The target is an SCP-2 sterol transfer family protein from a Hyphomicrobiaceae bacterium.

Target sequence: MVVDLFSKEWMVRFQNEWNNEPELARDLAHIKFNSNIAYGFKGEPDPRGIIQVVKGKVTSAVDYDAELCDWEINWDLRAEPEDWQSWFKNPPGMIAVGMAYTSGKLVFKQGDYAAMIKDPRIAGPFVKSFSVMARVWM

Starting binder sequence: SDERARDERSLRRAEEFLRELIEHREEARDEYERTRSEESRETFEFHKQLVKEFREAKDEFRREIERKARQ

This is the structural model for those sequences.
């Protein structure tokens, strides 16, 4: 059964893949990483989905609804649907993510990418999350 | 053209980002020189490699823009 990108079911599957990936959940737990991360498409006012990460694990994963969600969004990542799908077919490495950022293919509507990559313990898992998203059925 | 303008903005942003990466490398160098720990050494090595590889990718992008401008 096809699952729409960033739908509630997609986000729950992403939560499961994240929590079972040591290079995300375990590594981020070591640094007690907490963040609310939203995902969506360029040109839309709201993101499509959001996860809540507590001490490296995703504890909540939902489709986003601005009237129901009062969470602070710490990161809000946007790209064209075609760019998301391209990255799922061929997950980007660290340099490719940086080039996507500077070219505007990957937009940080919230969050400062340059500040985030100062810490390799965060930068590595961030890049790994693209591979994990690729494992989610769409 | 709109494409050339977008490419030039992208290149400027890549140059700005490279400057930030270089600042991160220098901060990591200073921390390593102060502490000499394995963690600070690994962080410094990470930033050295990142600067090197991103500069190479940016330079390749610049050459691509220049080739398109000659067509």

All structures and binding effects described here are computed estimates, which only experiments could confirm.

Trial 1 makes E8R in the binder's first helix and E60G in its second, replacing glutamates that have no lasting contact with the target. The design scores above the start and becomes the running best. Neither new residue engages the target, so the contacts do not explain the gain.

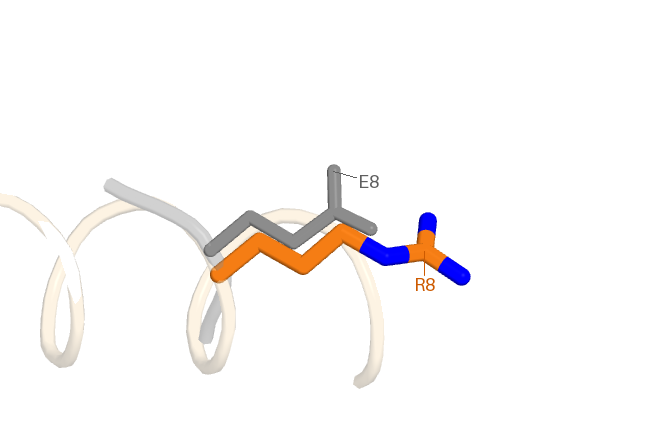
E8R, with no target residue near enough to draw; in close-ups the old side chain is gray, the new one orange and target residues blue. Each close-up shows one of several predicted models, with close polar atoms joined by dashes; a bond that most other predictions lack is treated as absent in the text.

Trial 2 makes F17L in the first helix, where the phenylalanine lies against the target's Y101, T102, Y113 and A114. The edit is predicted to weaken binding and is dropped. Leucine reaches only T102 and Y113, probably covering this patch less fully than the ring does.

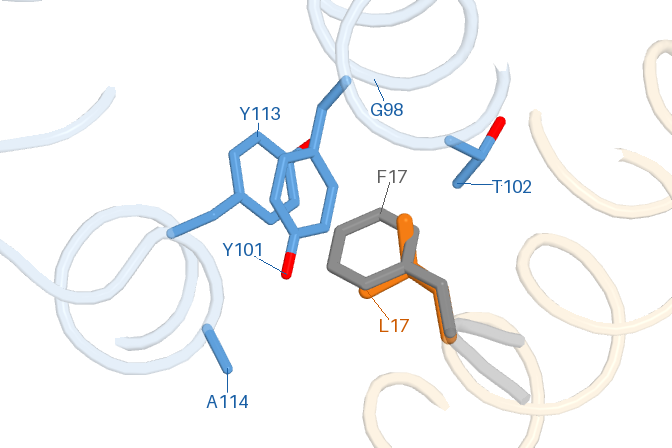
F17L beside the target's Y101, T102, Y113 and A114.

Trial 3 combines A14V and E39D. Binder A14 rests on the target's T102, while E39, in the second helix, grazes target R121. The pair scores far below the running best. V14 meets target M99 instead, D39 loses R121, and binder T43 comes off target P120. A branched side chain may crowd position 14, or aspartate may be too short at 39, but the effects cannot be separated.

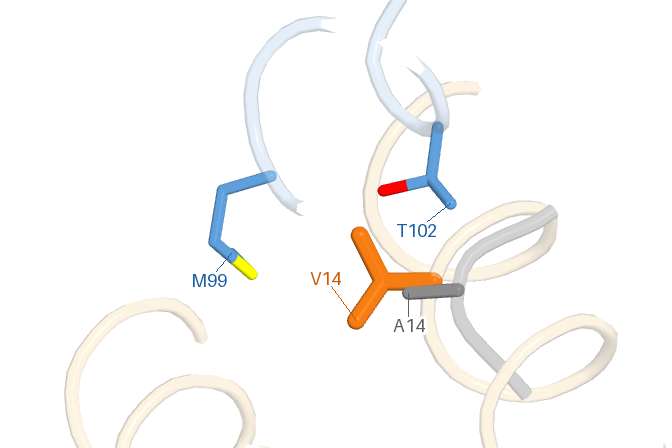
A14V with the target's M99 and T102.

Trial 4 makes F17A, removing the ring that covers the target's Y101, T102, Y113 and A114. Binding is predicted to weaken. Alanine only brushes T102, and a new contact between binder H24 and target A114 apparently cannot make up for the lost nonpolar surface.

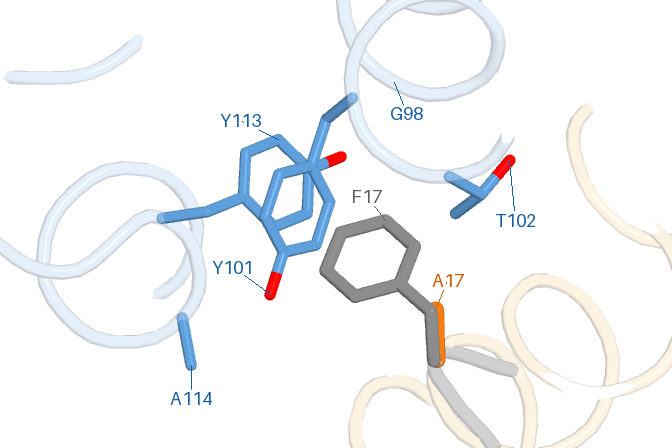
F17A near the target's Y101, T102, Y113 and A114.

Trial 5 makes A14R and F17E, changing the binder's alanine against target T102 and its phenylalanine on the adjoining patch. This design falls far below the running best. No reliable bound arrangement emerges, so new contacts cannot be assigned. Burying charged groups on a largely nonpolar surface is a plausible cause, though neither edit is tested alone.

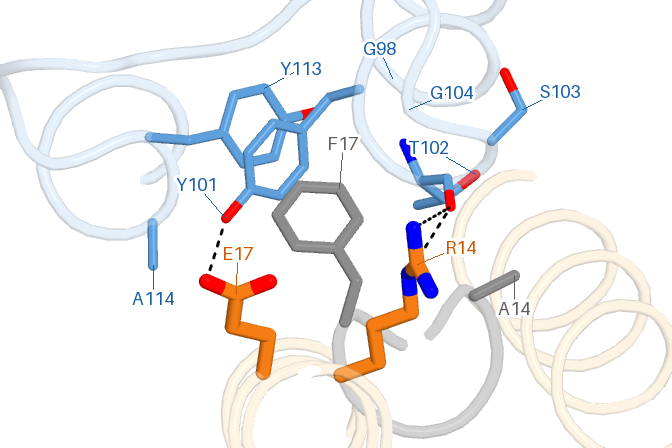
F17E and A14R, with target residues including Y101, T102, S103 and Y113.

Trial 6 makes F46Y and F54M in the second helix. F46 touches the target's M94 and P120, and F54 spans target I95, G98 and M99. Together the edits are predicted to weaken binding. Y46 keeps P120 and hydrogen bonds to the backbone of target I117 but leaves M94, and binder T43 loses P120. M54 retains the old partners. The new hydrogen bond may not repay the disturbed packing, although methionine could also contribute to the loss.

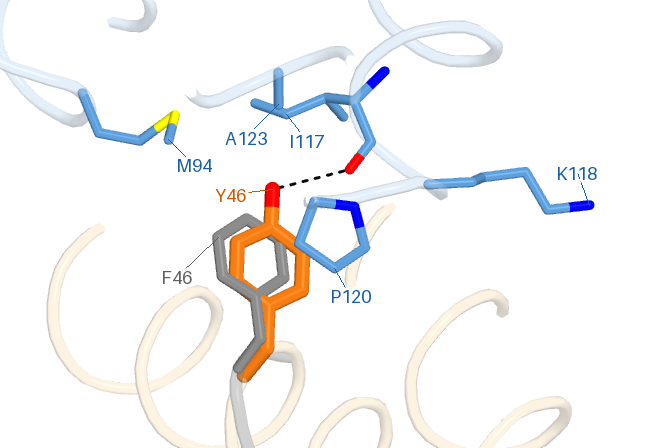
F46Y among the target's M94, I117, K118 and P120.

Trial 7 makes H24Y in the first helix. The histidine hydrogen bonds to the backbone of target A114 and leans on target K118. The edit is predicted to strengthen binding and joins the running best. Tyrosine preserves both interactions while adding side-chain contact with A114 and target I117, which suggests that its larger ring buries more surface without sacrificing the hydrogen bond.

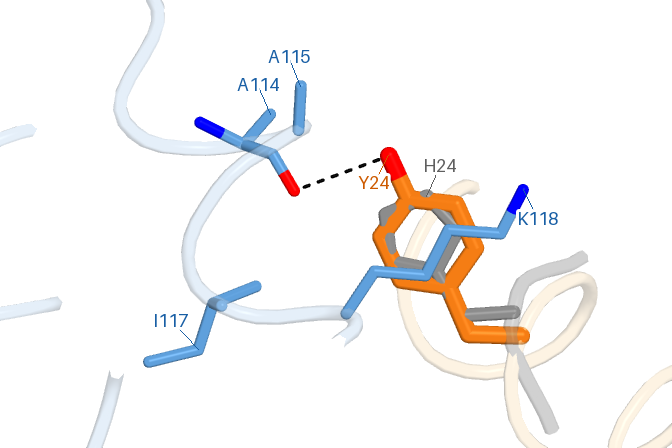
H24Y beside the target's A114, I117 and K118.

Trial 8 makes F17L, E20I, E38D and L50F. In the running best, F17 contacts the target's Y101, T102, Y113, A114 and I117, and E20 skims A114. In the second helix, E38 has no regular partner and L50 lightly touches target M94, I95 and I117. The design scores above the running best, and all four edits are carried forward. L17 again reaches only T102 and Y113, and D38 remains unengaged, but I20 settles on A114 and F50 sits firmly against M94, I95 and I117. Since F17L alone was unfavorable earlier, the added nonpolar packing may compensate for it, though no single edit can be credited.

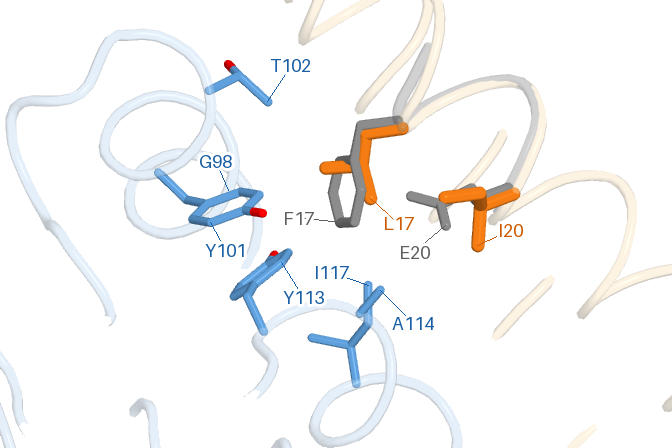
F17L and E20I, with target residues including T102, Y113, A114 and I117.

Trial 9 makes I20A, shortening the side chain that rests on target A114. Predicted binding is essentially unchanged, and the running best keeps I20. Alanine no longer reaches the target, so this contact appears dispensable and is unlikely to account for the previous gain.

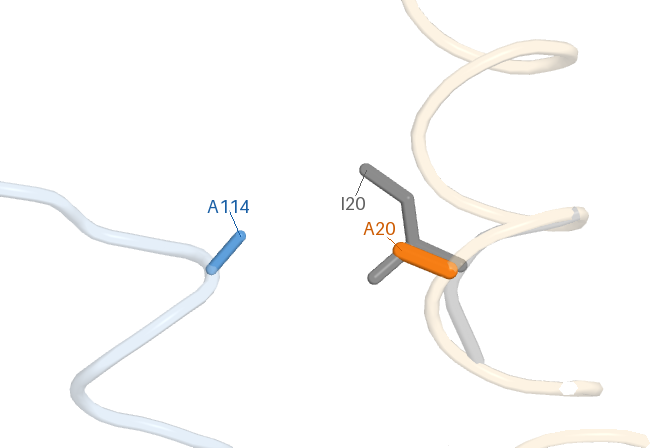
I20A next to the target's A114.

Trial 10 makes D7L, L17H, Y24H and H47N. Binder D7 has no target partner, L17 touches target T102 and Y113, and Y24 contacts target A114 and K118, with a hydrogen bond to the A114 backbone. H47, in the second helix, lies along K118 and hydrogen bonds to its backbone. The combination scores below the running best. L7 makes no contact, while H17 adds target Y101 and A114. H24 loses the hydrogen bond, and N47 keeps its own but gives up the packing. Those losses, or a polar ring at 17, may outweigh the wider contact.

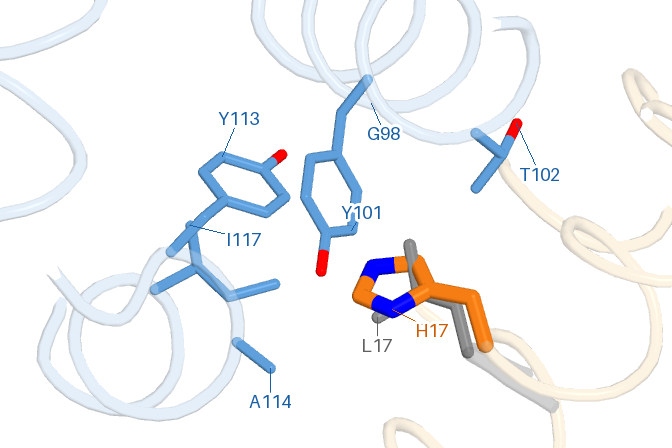
L17H with the target's Y101, T102, Y113 and A114.

Trial 11 makes R13Q, A14F, F50L and F54V. Binder R13 hydrogen bonds to the backbone of target Y101 and T102, and A14 sits against T102. F50 covers target M94, I95 and I117, and F54 covers I95, G98 and M99. Predicted binding weakens sharply. The binder shifts: Q13 bonds to T102 through a backbone hydrogen bond and touches target S103, F14 meets M99, L50 loses I95, and V54 retains only I95. Binder L17 moves onto G98 and M99, S10 leaves S103, Y24 loses its hydrogen bond, and H47 switches its bond from the target's K118 backbone to that of I117. Added bulk at 14 and reduced bulk on the second helix may together reseat the binder.

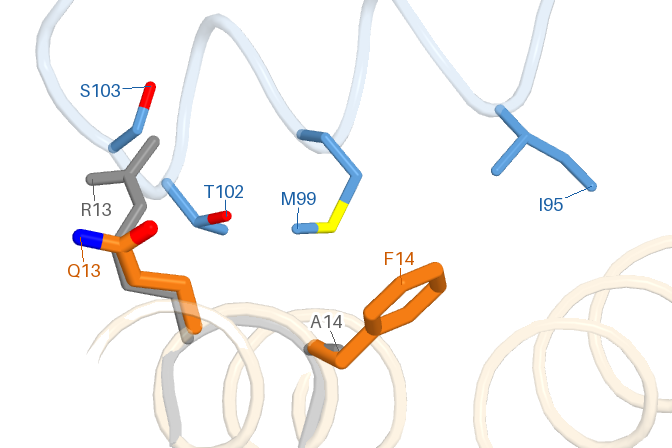
R13Q and A14F near the target's I95, M99, T102 and S103, with the old binder laid onto the new pose.

Trial 12 makes A14S, E39N, F54L and F61W. Binder A14 touches target T102, E39 forms a salt bridge with target R121, F54 spans target I95, G98 and M99, and F61 rests on M99. The result scores below the running best. S14 keeps T102 and W61 adds target S103, but N39 only grazes R121 and L54 has little contact with I95 and M99. The missing charge pair and thinner packing at 54 are both likely contributors.

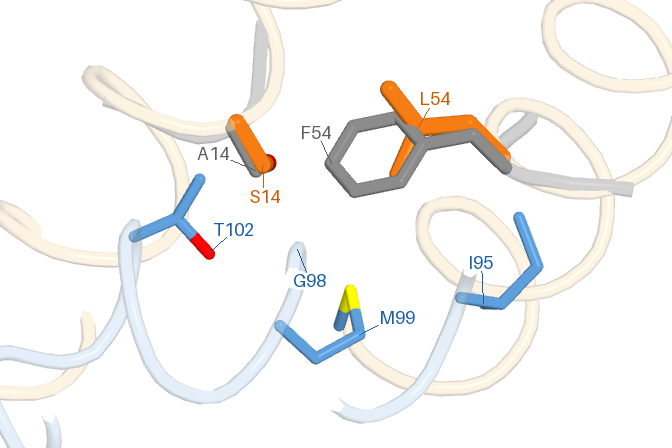
F54L and A14S with the target's I95, G98, M99 and T102.

Trial 13 makes Y24E, replacing the ring that lies on target A114 and K118 and hydrogen bonds to the A114 backbone. This single edit is predicted to weaken binding greatly. E24 touches only K118, without a salt bridge, and binder S10 loses target S103. Glutamate has no ring and ordinarily cannot donate a hydrogen bond to a backbone carbonyl, which probably matters more than the nearby positive charge.

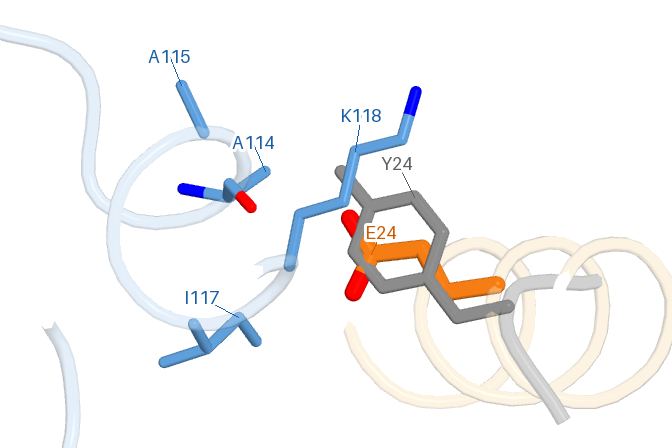
Y24E beside the target's A114 and K118.

Trial 14 makes D7L, Y24H, E42K and E53D. Binder D7 and E42 have no stable target contacts, Y24 engages target A114 and K118, and E53 touches target I95. The design scores about level with the running best, which stays in place. L7 and K42 remain unengaged, D53 keeps I95, and H24 holds K118 and the hydrogen bond to A114. Histidine thus seems adequate in this combination, although the other edits could mask a cost.

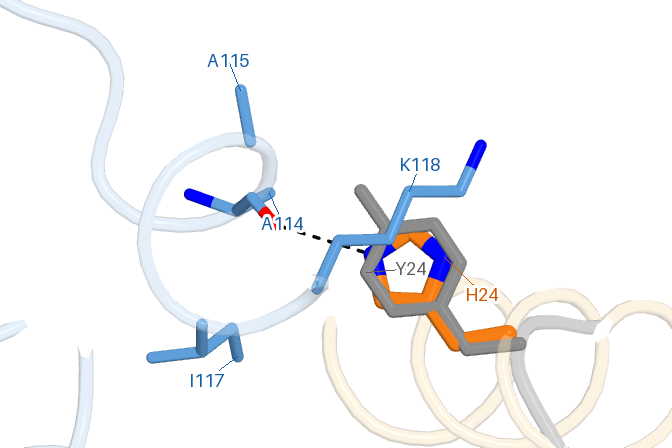
Y24H near the target's A114, I117 and K118.

Trial 15 makes L17T where the leucine contacts target T102 and Y113. The edit scores below the running best. Threonine keeps only T102, binder R13 loses its hydrogen bond to the T102 backbone, and F54 comes off target I95. A shorter, more polar side chain here seems to loosen neighboring interactions as well as its own.

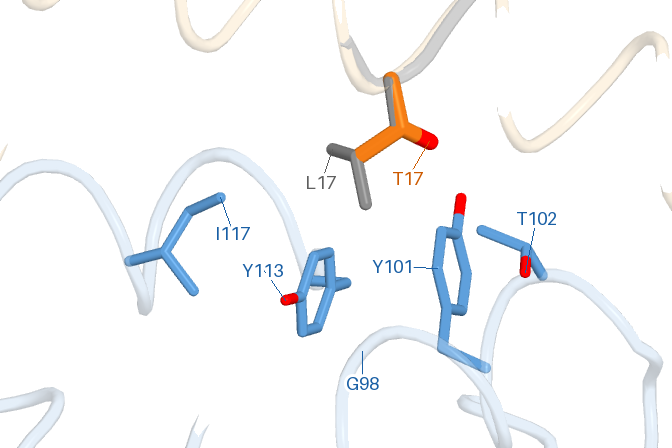
L17T with target residues including T102 and Y113.

Trial 16 makes L17F, E23Q, Y24H and F50N. Binder L17 touches target T102 and Y113, E23 has no partner, Y24 engages target A114 and K118, and F50 covers target M94, I95 and I117. Predicted binding barely changes, and the edits are not kept. F17 regains target Y101, A114 and I117, while Q23 makes no contact, H24 touches only K118, and N50 just skims its patch. Fuller packing at 17 may offset the losses at 24 and 50.

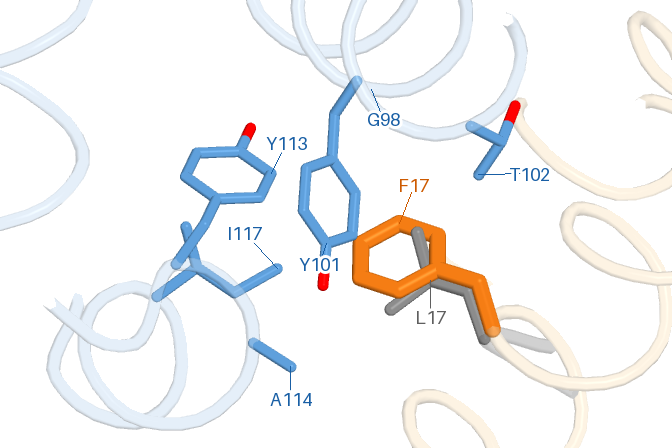
L17F among the target's Y101, T102, Y113, A114 and I117.

Trial 17 makes R13Y and L17M. Binder R13 lies on target T102 and hydrogen bonds to the backbone there and at Y101, while L17 touches T102 and target Y113. The pair is predicted to weaken binding. M17 adds Y101, but Y13 only rests against T102. Losing the arginine's hydrogen bonds is the likelier cause, though the edits are not separated.

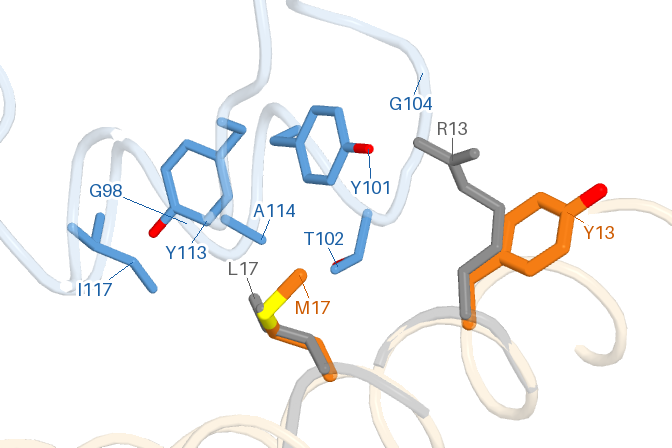
L17M and R13Y with target residues including Y101, T102 and Y113.

The overall best is the design from trial 8, carrying E8R, F17L, E20I, H24Y, E38D, L50F and E60G. It scores far above the start, and its interface is predicted with confidence.

Final binder sequence: SDERARDRRSLRRAEELLRILIEYREEARDEYERTRSDESRETFEFHKQFVKEFREAKDGFRREIERKARQ

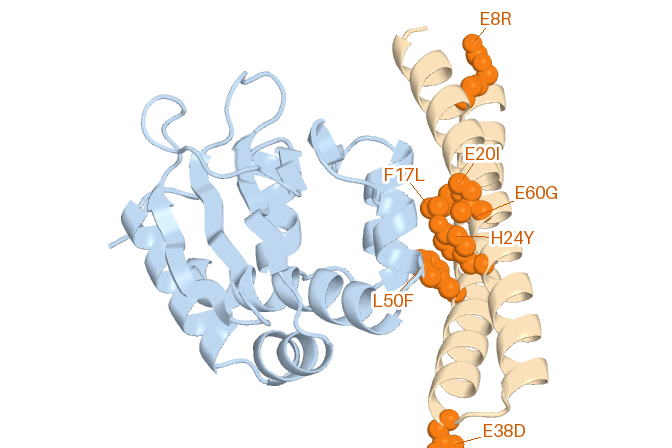
The final complex, with the target pale blue, the binder pale orange and side chains that differ from the start as orange spheres.

The predictions favor two binder helices covering the target's largely nonpolar helical surface, with hydrogen bonds to its exposed backbone. The clearest preferences, from single edits, are at binder positions 17 and 24. Position 17 favors a sizeable nonpolar side chain against target T102 and Y113: phenylalanine does better than leucine in the direct comparison, and alanine and threonine are disfavored. Position 24 favors a ring that can hydrogen bond to the target's A114 backbone, with tyrosine ahead of histidine and glutamate strongly disfavored. Position 20 tolerates alanine.

Evidence from combined edits is less certain. It favors keeping binder position 14 small beside target T102, R13 and H47 for their backbone hydrogen bonds, and phenylalanines at 46, 50 and 54 over the target's M94, I95, G98, M99, I117 and P120. The final model also pairs binder E27 with target K118 and E39 with R121. The changes to avoid are bulk at 14, charge in the nonpolar center, and smaller side chains that uncover it without compensating contact elsewhere.